Variants of a minibinder against a Bacteroides HTH LytTR-type domain-containing protein

Target sequence: MNTIMKHHDLFFTDEGVLLSDSTKVRMIAYKDIVFFVTDRPYVIIGTEKKERIYVQTSMSRIAKCLPSCFCMCSQSVIINLSYVNAYENDQHTFRIYLRNGCIINASRRYHNILKTQIVSFKKMMMNRT

Starting binder sequence: MIKVKIKDILKIYPGKDKDGNKKIAGIVRVEGKFYEIIVPNKPNQTPEEIREAIVKEAEEKLN

In silico complex, binder last:
């Protein structure tokens, strides 16, 4: 199900992203955001409930404001590390399996940072149990 | 002329705008519609001063 909310303004709270148009305001908690994907002139927010929300902004603006549970895996894709089920990487590829069923191929530039961040995030989550 | 009262403020969120500037977002409901009102996040403001800034900005935006 695709919901189109076109905004020029985003507001990043400690708990989530606040979106508005001329008639309504919506909070999307970071825990409910699976990914951000470029679809110029928009960035698409993909939610846990499989909603796709179009926001008129750039990936560079979003990347500066997101909490550390989000990590870039290419110039066009940011993922929520809490949704990573598994990954496979070899000399040439880095494939990420998200628990919503999406499969993301990371670009070469991001392989090392992704591996580090996924490992670090999983260690942090295990220490909380 | 639309009047906005303190009681019309539903929630207040400190955070950042899309440019990374620290701001405060107030969510106000006026005449059945919801508005996001952005004001500067100034140091040493009391909660009352923040609410008054949100109301003032909301009235400027709506009038």

All structures and effects on binding below were predicted by a model, not measured.

Mutant 1. The starting binder received K23H, A25E and F34Y. Its K23 and A25 had rested against target F11, and F34 had grazed target T23, K24 and V25. The combination was predicted to harm binding. No reliable bound pose emerged. A charge beside the F11 ring may have been unfavorable, but no single change could be blamed.

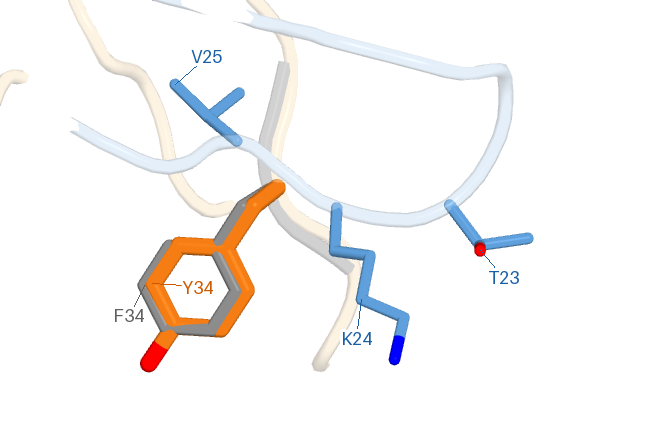
F34Y overlaid on the parent's pose near target T23, K24 and V25, with the old side chain gray, the new one orange and target residues blue. Here and below, any dashes link polar atoms that lie close in one sampled model; only those that persist from model to model count as bonds in the text.

Mutant 2. G15M, I27M and F34V were combined. Binder G15 had skimmed target F11, F12 and T13, I27 had leaned on target V25, and F34 had lain loosely nearby. Per the model, the set probably lowered affinity. The binder's placement became uncertain, and the effects could not be separated.

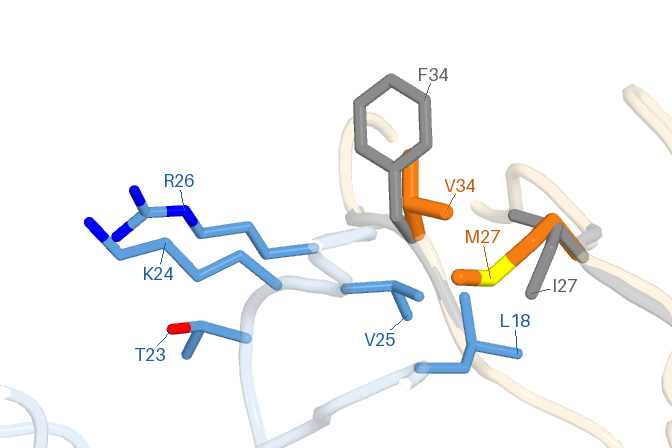
F34V and I27M overlaid on the parent's pose near target L18, T23, K24 and V25.

Mutant 3. F34E alone replaced the ring that had grazed target T23, K24 and V25. This mutant was expected to lose affinity, so the starting design remained the parent. Without a dependable pose, no contacts were available to explain the loss.

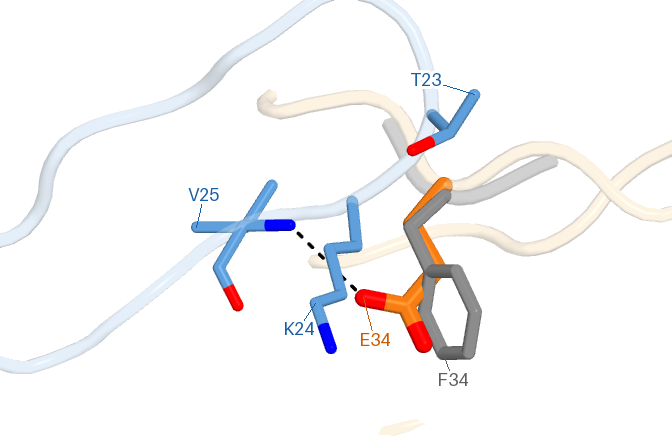
F34E beside target T23, K24 and V25.

Mutant 4. K18V changed a binder loop lysine that had formed a salt bridge with target D9 and a backbone hydrogen bond with target L10, close to target R61. Its computed binding was judged far better, and it became the parent. V18 gave up those polar bonds and nestled against target L10 and R61, while binder F34 gained a backbone hydrogen bond with target T23. Removing a positive charge beside the arginine probably relieved repulsion.

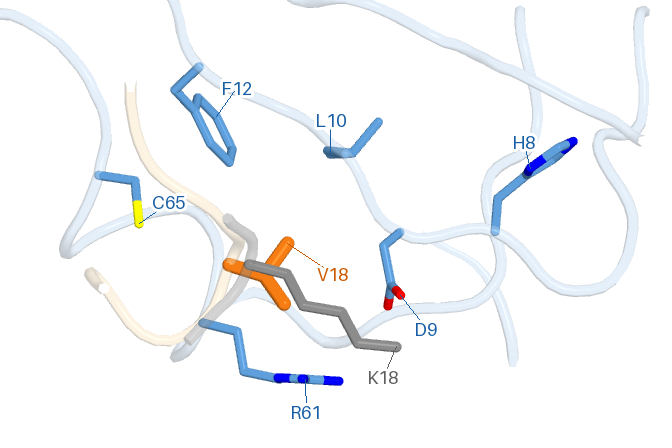
K18V among target D9, L10, F12 and R61.

Mutant 5. G15L added a side chain to the binder's first strand, where glycine had skimmed target F11, F12 and T13. In modelled binding, the mutant was far inferior to the parent. It had no trustworthy pose. Leucine may have held the chains apart next to the backbone hydrogen bond between binder K16 and target F12.

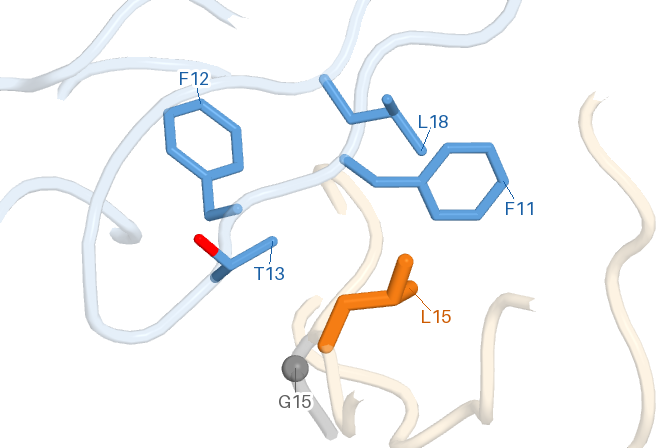
G15L near target F11, F12, T13 and L18.

Mutant 6. E36F replaced a third-strand glutamate that had touched and hydrogen-bonded to target S20. With this change, predicted binding appeared diminished. F36 contacted target D9, F11, L18, S20 and V25, but the hydrogen bond was gone, and binder K33 and F34 lost their hold on target T23. The ring may have gained its contacts by displacing the strand.

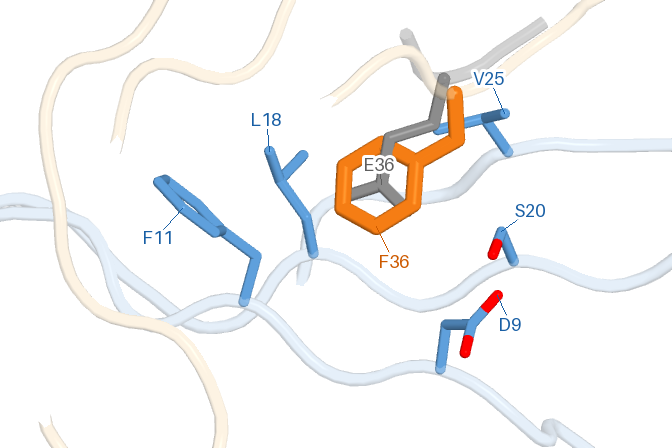
E36F among target D9, F11, L18, S20 and V25.

Mutant 7. F34E was made in the V18 parent, where F34 had shared a backbone hydrogen bond with target T23. For predicted binding, the change was beneficial, and it was carried forward. E34 kept that bond, lay against target K24 and hydrogen-bonded to the backbone of target V25, although binder E36 eased away from target S20. The same change had hurt in mutant 3, so glutamate perhaps helped only once K18V had seated this strand against the target.

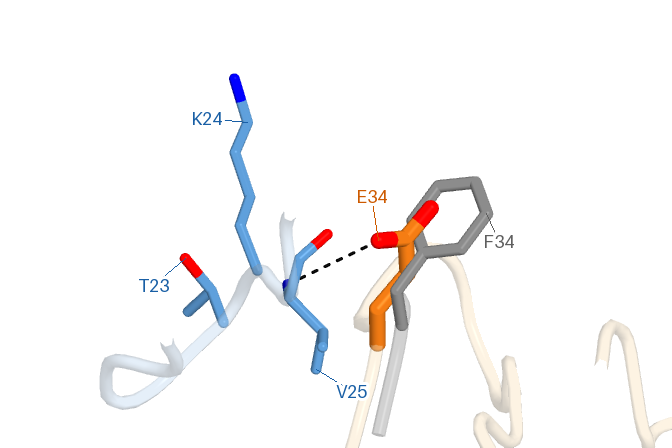
F34E beside target T23, K24 and V25.

Mutant 8. K33L replaced a third-strand lysine that had rested on target T23. According to the model, it probably lowered affinity sharply. L33 still touched T23 and binder E36 settled back against target S20, but binder E34 lost its contact with target K24 and its bond to target V25. The cost may have come from disturbing this neighbor.

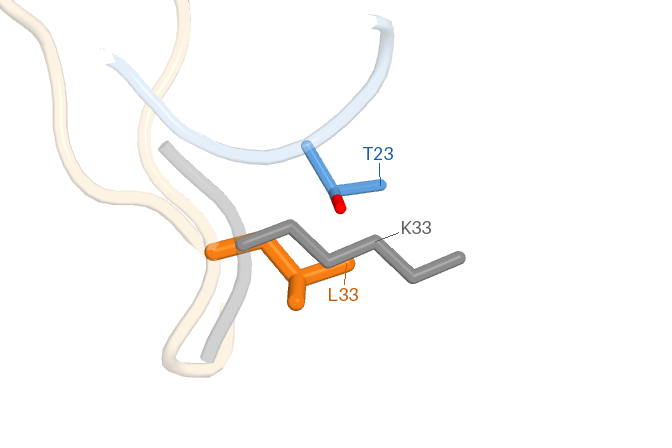
K33L next to target T23.

Mutant 9. E36H changed the glutamate that had hydrogen-bonded to target S20 and, in this parent, touched target V25. The mutant was predicted to lose affinity. H36 contacted target D9 and V25 without bonding to S20. As with phenylalanine, a rigid ring seemed a poor exchange for that bond.

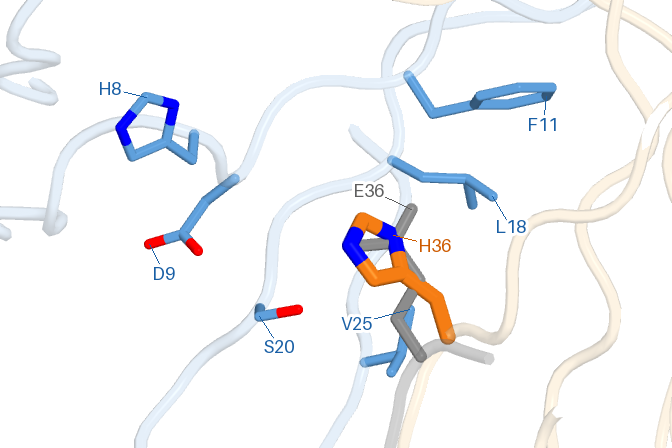
E36H among target D9, L18, S20 and V25.

Mutant 10. I27F enlarged a second-strand residue that had leaned on target V25. Against the parent, its modelled binding was judged far worse. The binder could not be placed reliably, possibly because the ring exceeded the space available beside V25.

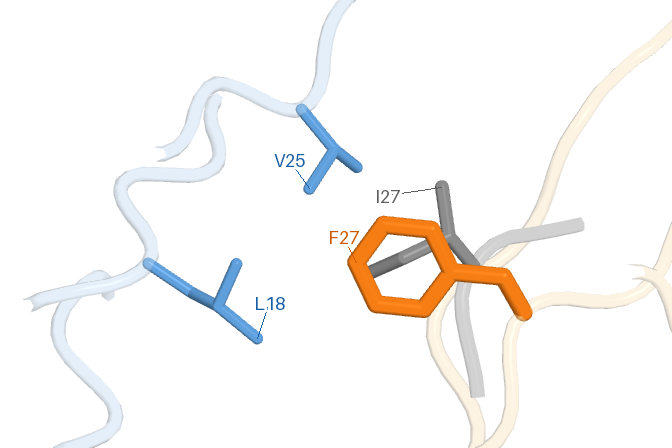
I27F near target L18 and V25.

Mutant 11. P14L, K16L and A25Y were combined. Binder P14 had brushed target F11 through D14, K16 had made a backbone hydrogen bond with target F12 and touched target C65, and A25 had sat against target F11. The model rated the mutant's binding far inferior to the parent's. No convincing complex resulted. Crowding of F11 by tyrosine was plausible, but was not tested alone.

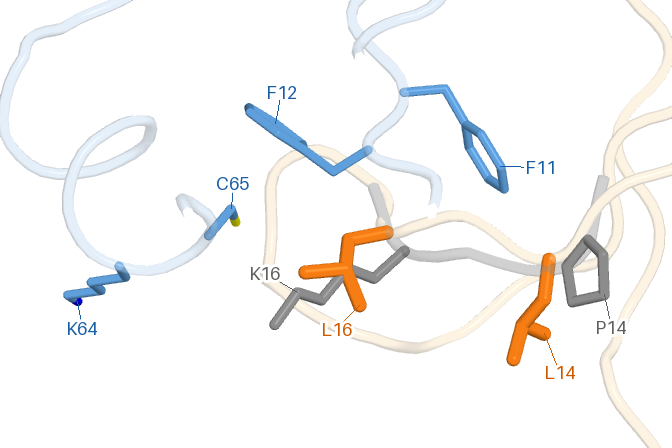
P14L and K16L overlaid on the parent's pose near target F11, F12, K64 and C65.

Mutant 12. G20V altered the start of the binder's second strand, where glycine had only just reached target C65. With valine present, computed binding appeared greatly diminished. The pose was unresolved. Glycine allows backbone angles that valine disfavors, and the adjoining loop may have needed them.

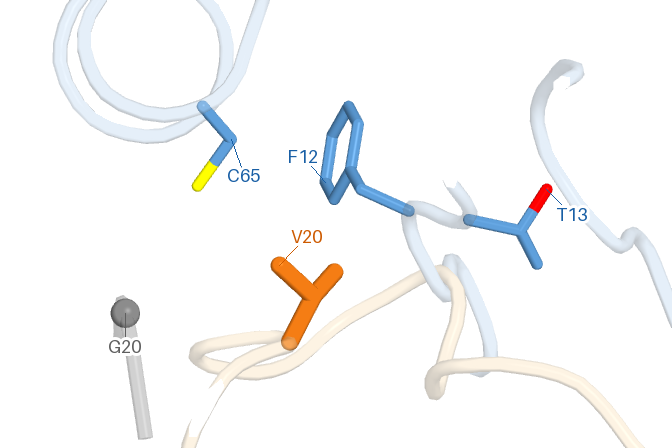
G20V overlaid on the parent's pose near target F12, T13 and C65.

Mutant 13. A25I alone enlarged the second-strand alanine that had sat against target F11. The change was predicted to be very harmful to binding. I25 touched target L18 as well as F11, but its bulk probably kept the surrounding surfaces from fitting closely.

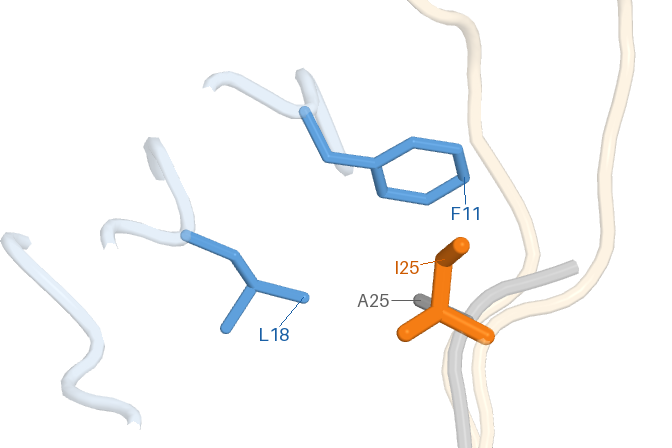
A25I beside target F11 and L18.

Mutant 14. Y13H, I24W and A25M were made together. Binder Y13 had covered target T13, L18 and M27, while A25 had contacted target F11 and I24 had scarcely reached it. Per the model, affinity probably fell steeply. No pose could be trusted. Lost tyrosine packing and extra bulk at binder position 25 were both possible causes.

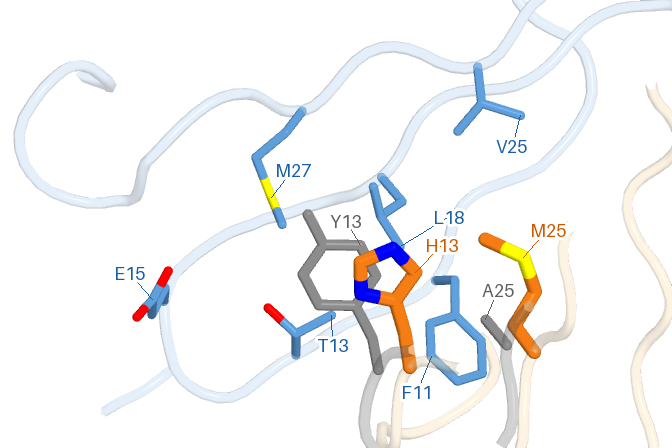
Y13H and A25M near target F11, T13, L18 and M27.

Mutant 15. K16Y, D17F and A25L were combined. Binder K16 had engaged the backbone of target F12 and touched target C65, D17 had lightly met target L10 through F12 and C65, and A25 had contacted target F11. The mutant was expected to lose much affinity. Y16 kept the old contacts, lay against F12 and bonded to the C65 backbone. F17 reached target D9 and F11, and L25 touched target F11 and L18. However, binder V18 left target L10, binder K33 left target T23, and binder D19 lost its salt bridge with target R61. The larger side chains may together have shifted the binder.

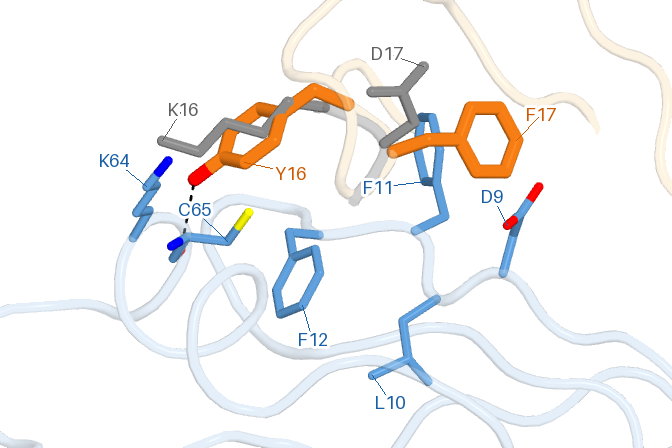
K16Y and D17F near target D9, F11, F12 and C65.

Mutant 16. V18E, E36L and E60K were introduced. Binder V18 had rested on target L10 and R61, E36 had bonded to target S20 and touched target V25, and E60, in the helix, had made no lasting contact. Computed binding was judged better, and the mutant became the parent. E18 kept valine's contacts and added a hydrogen bond to target T57 and a salt bridge with R61. L36 fitted against target D9, L18, S20 and V25, while K60 found no steady partner. Charge pairing and nonpolar packing without a ring could both have helped, but neither was isolated.

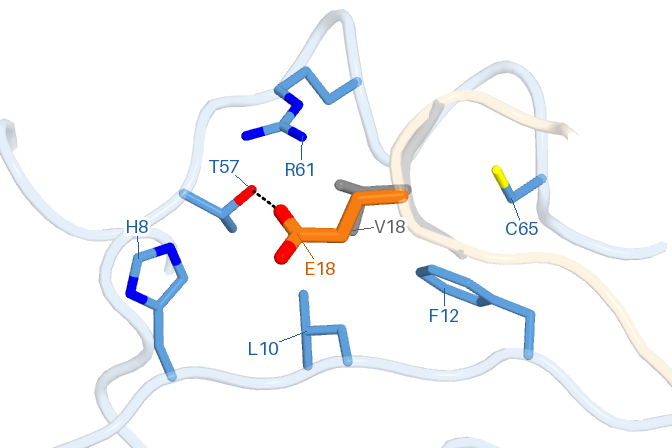
V18E among target L10, T57 and R61.

Mutant 17. P14Q replaced the first-strand proline that had brushed target F11, F12 and T13. In predicted binding, it was about on par with the parent, which was retained. Q14 only skimmed the same residues and target D14, suggesting that this side chain contributed little.

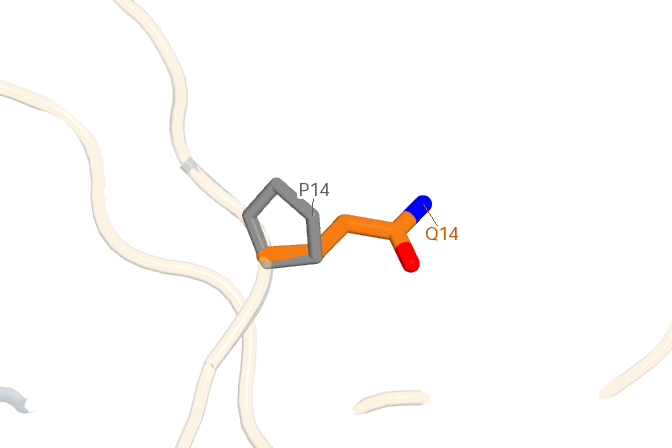
P14Q on the binder, with no target residue near enough to be drawn.

The best design overall was mutant 16, carrying K18E, F34E, E36L and E60K relative to the start. It was predicted to bind far better than the starting design, with a confidently modelled interface.

Final binder sequence: MIKVKIKDILKIYPGKDEDGNKKIAGIVRVEGKEYLIIVPNKPNQTPEEIREAIVKEAEKKLN

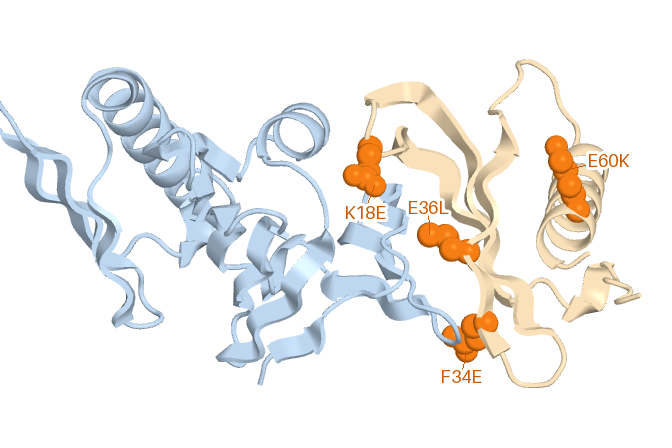
The whole final complex, with the target pale blue, the binder pale orange and side chains that differ from the start as orange spheres.

For this target, the predictions favored a close fit over its nonpolar F11, L18, V25 and M27. Binder Y13, K23, A25, I27, L36 and I38 covered that surface, while binder K16 and E34 made backbone hydrogen bonds with target F12 and T23, respectively. Near target R61, they favored removing the positive charge at binder position 18: valine helped alone, and the best design paired both E18 and D19 with the arginine. Binder K61 formed a further salt bridge with target D9. Along target T23 through V25, they favored lysine at binder position 33 and glutamate at 34, the latter only after K18 had been replaced.

The predictions disfavored bulky replacements for binder G15, G20 and A25, and aromatic rings at binder positions 27 and 36. Extra contacts from a larger side chain were a poor guide to predicted binding, particularly when existing contacts elsewhere were lost.